Designing a minibinder for a DUF5655 domain

The target is a DUF5655 domain-containing protein from Eubacteriales.

Target sequence: MTADVLAFLEGDPGRVTLFEAVEKVIAALGPSEYRVSKSQIAWKNPLNFAFVSLPQRWYPGWSESALLLTFGLGRRVEGDKIFRAVEPYPGRWTHHVMLNRPEDLDGAVRAWLAEAYDFSQAKRRKKKGTSRPLPPSKEGD

Starting binder: SEEERERRDQRRLKELDETDNAIVINVILDFMDDGMDEKNPNNRDFMRRIKRVLERKLRRLAQ

Modelled complex:
């Protein structure tokens, strides 16, 4: 766990436990990278597909160690774990799941994370449909 | 039709404008950045409007 992630989680042991559970599930999907920002941690490969954020300021009825998991799909899914779903752009649905315990990453949530990972891959294939190789030189900072 | 599309776009803008949660707004902004190379000019214009609405709300909530 990097210092940036620990700082984002404010050193909370429960948040660390939940984050490590999320990280393990996402690592099992295949290669990806994440970036820590002020308001969230975002995983991408090649595009953003999953996010972790701190729900306490906006959702005070949950545990102090709870994490908000968000994943992006091309469709709306339904389930008891779906706290909120938003379609900000046609065919782009964010789904938000409140995590209080590692067991909240159940079979349904894990399947949705896998679908989100695959959706990120599919979006890149559409972008690649114009076969003009342009080497992307991107620098993280 | 173009009229139906505009009605959907306006509804979606209203739903996003009613979002008061900075956590959700920040995630949506990052998720939308994947569409910055959108080819359809109507979708691109809509995306710019959404970003403007959400960024304005984020500034107000950041107090």

All structures and changes in binding described here are computed predictions, and none has been checked by experiment.

1. The first step combines N21F, A22M and N26T. Binder N21 and A22 lie against target W58, N21 also hydrogen-bonds to target Y59, and N26 meets target S39 and Q40. The variant scores below the starting design, which remains the current lead. It cannot be placed reliably on the target, and no single substitution can be blamed.

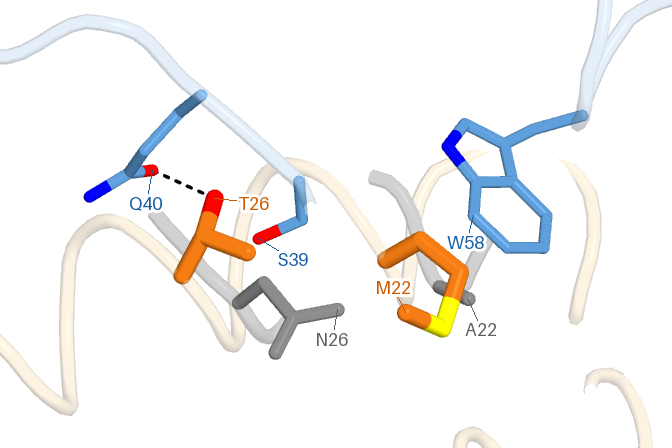
N26T and A22M near target S39, Q40 and W58, with old side chains gray, new ones orange and target residues blue. These views use one predicted model apiece and draw its polar contacts as dashes; the text counts only contacts that most of the models share.

2. D34M replaces a helix 2 aspartate that touches target L47 and hydrogen-bonds to the backbone of target N48. The design ranks lower. Its binding geometry is uncertain, but methionine probably cannot supply that hydrogen bond.

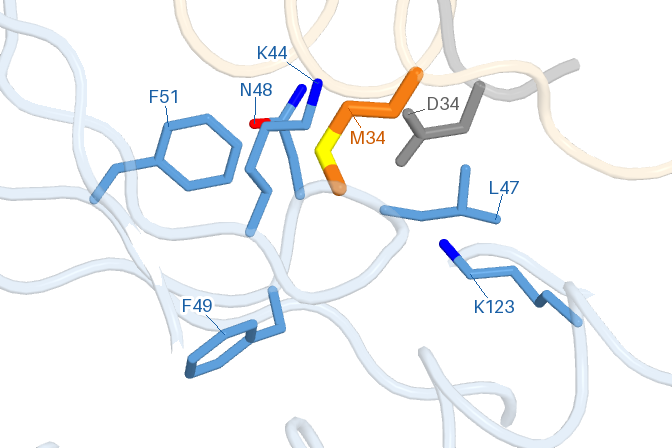
D34M laid onto the earlier pose, with target K44, L47, N48, F49, F51 and K123.

3. N21S, V27I and D30Q come together. Binder N21 bonds to target Y59, V27 rests against target Q40, F51 and T70, and D30 hydrogen-bonds to target Q40 and N48. This combination scores below the current lead. Without a dependable model of the complex, the cause stays open.

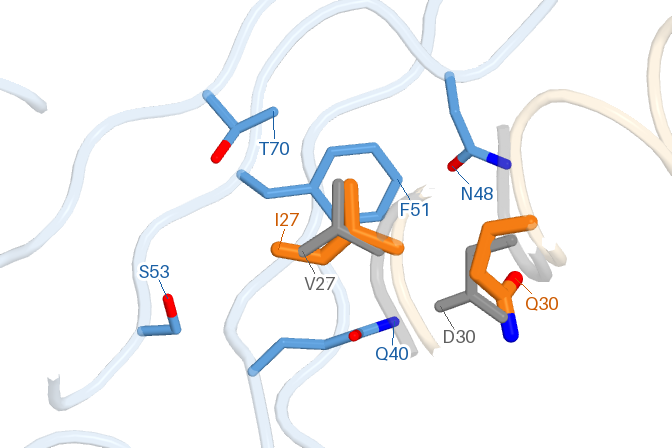
V27I and D30Q among target Q40, N48, F51, S53 and T70.

4. L16R changes a helix 1 leucine that leans on target P88. A lower ranking follows. The new contacts are unclear, though a charged side chain plausibly suits the nonpolar proline ring less well.

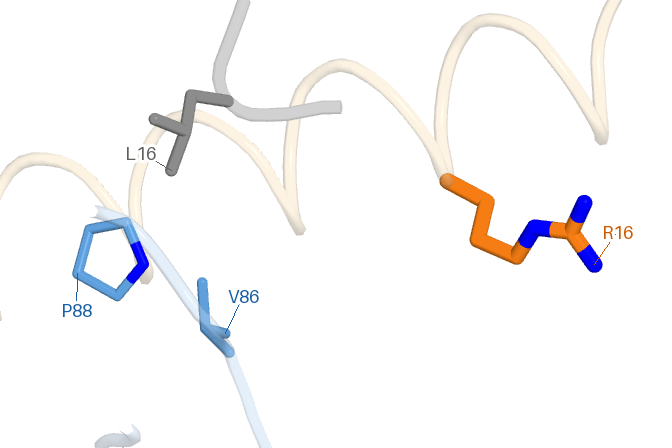
L16R laid onto the earlier pose, beside target V86 and P88.

5. N21W alters only the loop asparagine that contacts target W58 and Y59. It ranks below the current lead. No trustworthy placement emerges; the bulky indole may crowd these rings or forfeit the hydrogen bond to Y59.

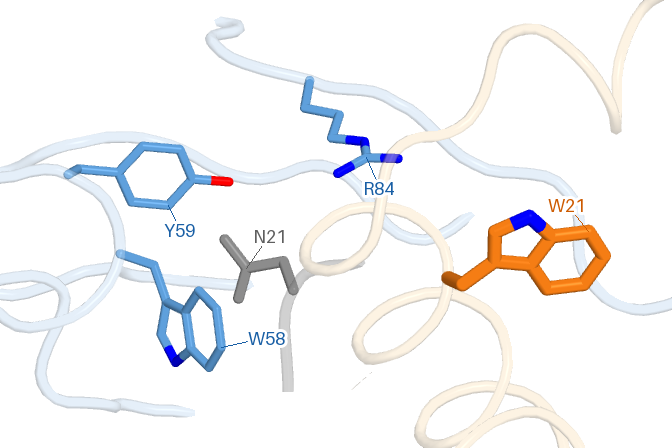
N21W laid onto the earlier pose, near target W58, Y59 and R84.

6. G35D adds a side chain in helix 2, where glycine has no lasting contact with the target. The variant scores far above the start and becomes the current lead. D35 touches and hydrogen-bonds to target Y89 and forms salt bridges with target R92 and K123. Binder F31 gains contacts with target N48 and Y89, and I23 with target S53, while V24 and N26 lose some of theirs. The likely reason for the gain is that a carboxylate complements a basic patch; replacing glycine may also steady the helix.

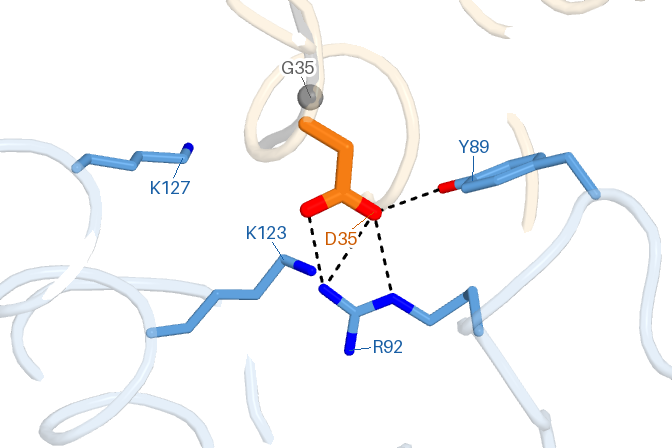
G35D with target Y89, R92, K123 and K127.

7. V24D, M32I and N43L span helices 2 and 3. Beforehand, V24 touches target R84, M32 meets target Y89, and N43 grazes target P90. The trio ranks higher and is carried forward. D24 makes a salt bridge with R84 and a hydrogen bond to target H96, I32 preserves the Y89 contacts, and L43 settles against P90. Binder V27 also reaches target T94. Charge pairing and nonpolar contact may both help, but their shares cannot be separated.

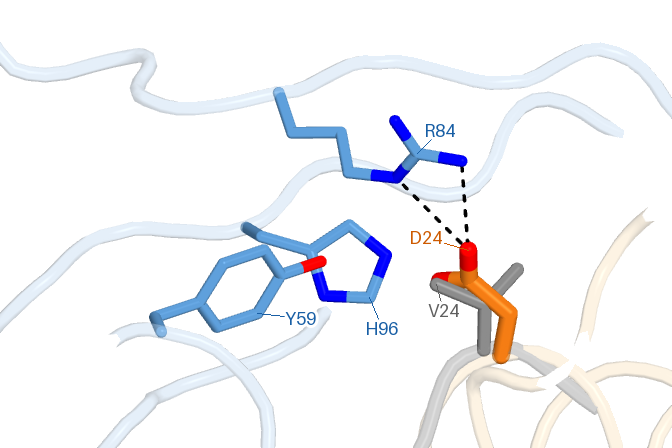
V24D beside target Y59, R84 and H96.

8. V27A trims a helix 2 valine seated against target F51, T70 and T94. The result scores below the current lead. Alanine reaches only F51, suggesting that valine's methyl groups are needed to fill the space beside the threonines.

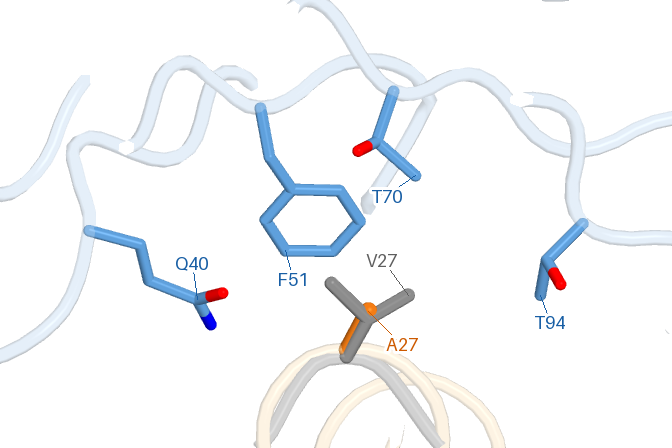
V27A facing target Q40, F51, T70 and T94.

9. V27I enlarges the same valine at target F51, T70 and T94. The ranking is about level, and valine stays. Isoleucine retains F51 and T70 but not T94, so the site appears to accept a larger branched residue without rewarding it.

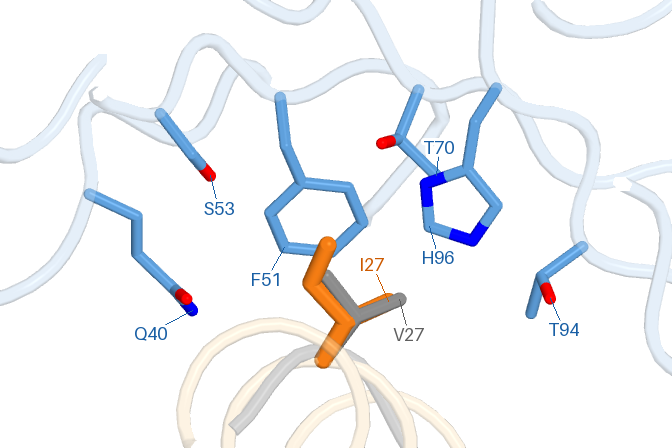
V27I among target Q40, F51, S53, T70, T94 and H96.

10. This step joins N21E, D24R and D35N. In the current lead, N21 bonds to target Y59, D24 pairs with target R84, and D35 pairs with target R92 and K123. The variant ranks far lower and has no reliable bound arrangement. Placing arginine near R84 and neutralizing position 35 would both be expected to spoil charge pairing, although N21E may contribute too.

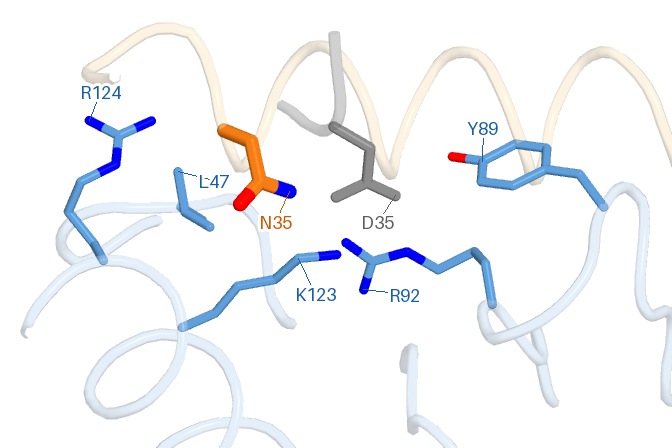
D35N laid onto the earlier pose, with target L47, Y89, R92, K123 and R124.

11. F31R replaces a helix 2 ring nestled among target N48, F51, G72, R92 and T94. It scores below the current lead. Arginine still touches F51 and G72 and bonds to the backbone of target W93, but brings its positive charge close to R92. Elsewhere, binder D37 gains a salt bridge with target K123 while D30 loses one with target R35. Repulsion and lost aromatic packing probably outweigh the gains.

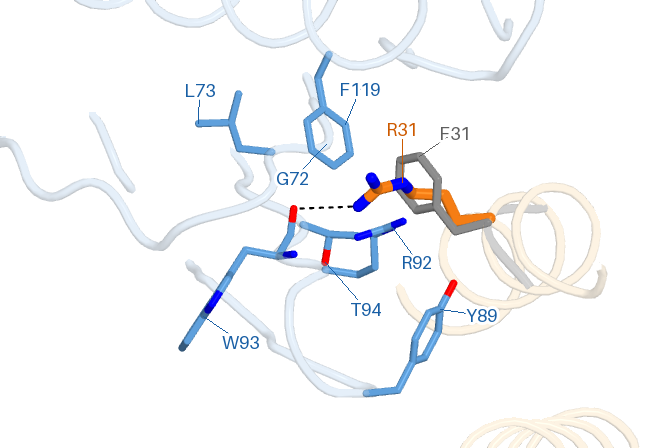
F31R with target G72, L73, Y89, R92, W93, T94 and F119.

12. L16W, D30L and M47F alter each helix. Binder L16 now only brushes target P88, D30 engages target R35, Q40 and F51, and M47 touches target Y89. Together they score far below the current lead. W16 covers target V86 and P88, F47 keeps Y89, and L30 meets target N48 and F51 without the former polar bonds. Binder V27, F31 and L43 lose contact with target T94, R92 and P90, respectively, so the added bulk may disturb the wider fit.

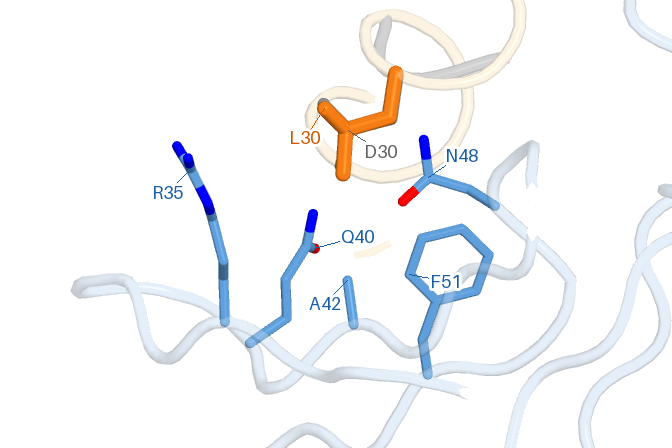
D30L near target R35, Q40, A42, N48 and F51.

13. N26S, F31Y and D34I all lie in helix 2. N26 hydrogen-bonds to target S39, F31 fills the site by target G72, and D34 hydrogen-bonds to both the backbone and side chain of target N48. The design ranks far lower. The binder shifts, S26 and I34 make only glancing contacts, and Y31 retains just target F51 and R92. Lost hydrogen bonds and a poorly accommodated tyrosine hydroxyl are both plausible causes.

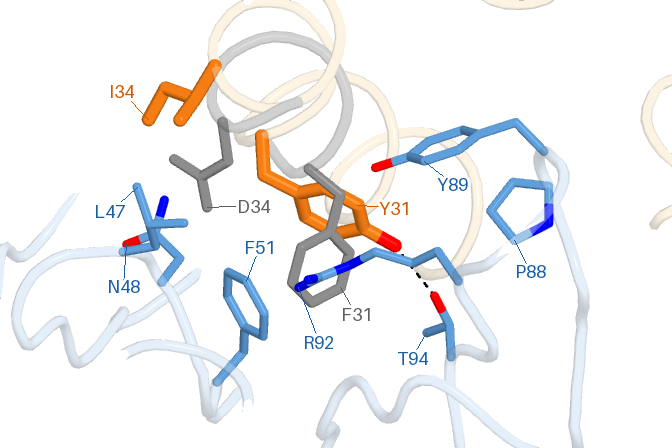
F31Y and D34I with target L47, N48, F51, P88, Y89, R92 and T94.

14. D20T changes a loop aspartate that skims target W58. The variant scores above the current lead and replaces it. T20 itself only grazes target R84, but binder T19 and L61 gain backbone hydrogen bonds to target R84 and R57, respectively, while D24 loses its bond to target H96. Threonine's own contacts do not explain the gain, which may come from an adjustment of the loop.

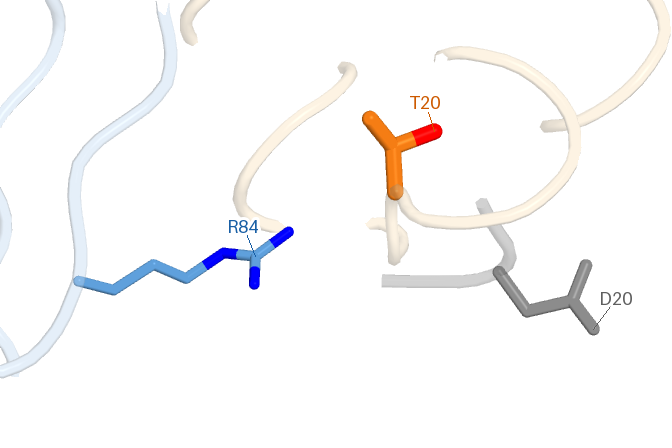
D20T near target R84, with the old binder laid onto the new pose.

15. T19Q, N21V and D37E are made together. T19 has a backbone hydrogen bond with target R84, N21 contacts target W58 and Y59, and D37 lies at the fringe of target K127. The ranking is lower. Q19 keeps the backbone bond, V21 loses the hydrogen bond to Y59, and E37 finds no steady partner. Binder D24 regains target H96, but I23 and V27 lose some packing. Removing N21 is a plausible cause, though it is not isolated here.

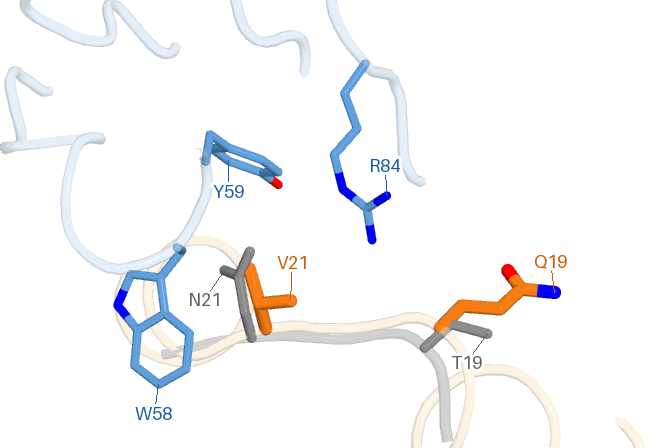
N21V and T19Q beside target W58, Y59 and R84.

16. D30S shortens the helix 2 residue that forms a salt bridge with target R35, hydrogen-bonds to target Q40 and touches target F51. It scores about the same as the current lead and is not adopted. Serine keeps Q40 and F51, suggesting that the salt bridge adds little.

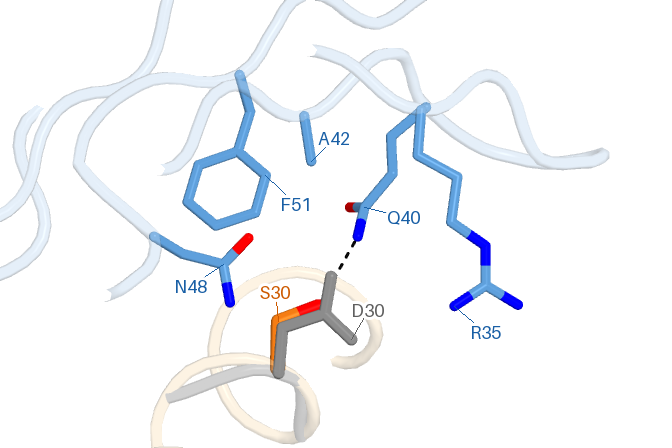
D30S with target R35, Q40, A42, N48 and F51.

17. D30F puts an aromatic ring in place of that aspartate beside target R35, Q40 and F51. The ranking hardly moves, and D30 stays. Phenylalanine lies against target A42, N48 and F51, and this packing may offset the missing polar bonds.

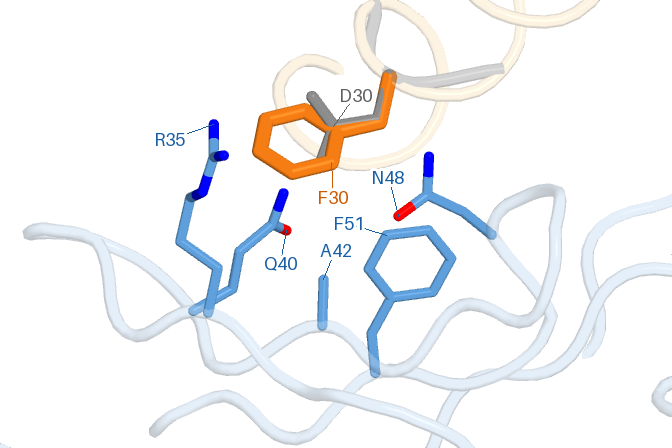
D30F among target R35, Q40, A42, N48 and F51.

18. D30E lengthens the same acidic partner of target R35, Q40 and F51. The variant ranks roughly level, leaving the current lead unchanged. Glutamate keeps R35 and F51 but loses the bond to Q40, which therefore also seems dispensable.

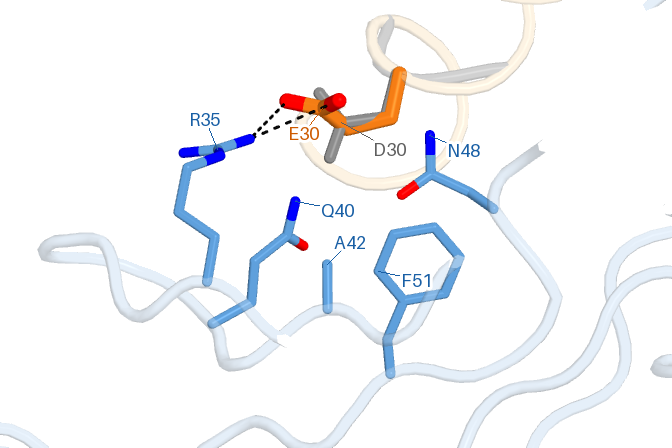
D30E near target R35, Q40, A42, N48 and F51.

The best design overall comes from step 14. It carries D20T, V24D, M32I, G35D and N43L, and ranks far higher than the start in predicted binding.

Final binder: SEEERERRDQRRLKELDETTNAIDINVILDFIDDDMDEKNPNLRDFMRRIKRVLERKLRRLAQ

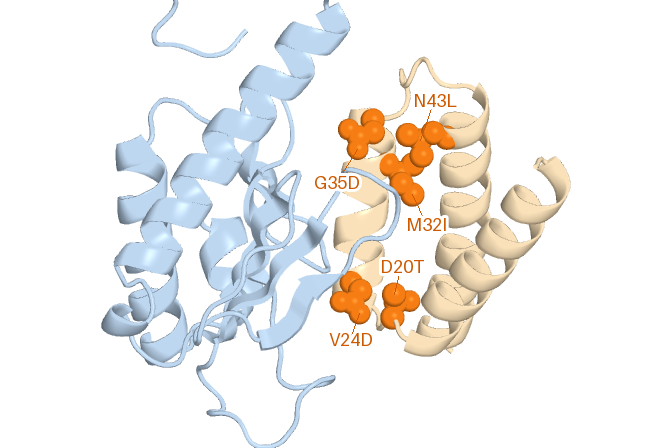
The final complex, with the target pale blue, the binder pale orange and side chains that differ from the start as orange spheres.

The predictions favor a binder whose helix 2 presents a nonpolar center flanked by acidic residues. At the center, position 27 suits valine or isoleucine against target F51 and T70, and position 31 suits phenylalanine between target F51, G72 and R92. Aspartate at 35, facing target Y89 and R92, gives the largest predicted gain, and aspartate at 34 supplies hydrogen bonds to target N48. Aspartate at 24 pairs with target R84, although its benefit is seen only together with I32 and L43.

In the binder's preceding loop, the predictions favor threonine at 20 and asparagine at 21, the latter beside target W58 and Y59; every variant replacing N21 ranks lower, though only tryptophan is tried alone. Position 30 is permissive, with aspartate, serine, phenylalanine and glutamate all touching target F51 and ranking alike. The substitutions to avoid on these predictions are arginine at 16 or 31, alanine at 27 and methionine at 34, along with combinations that strip the acidic residues from positions 24, 34 or 35.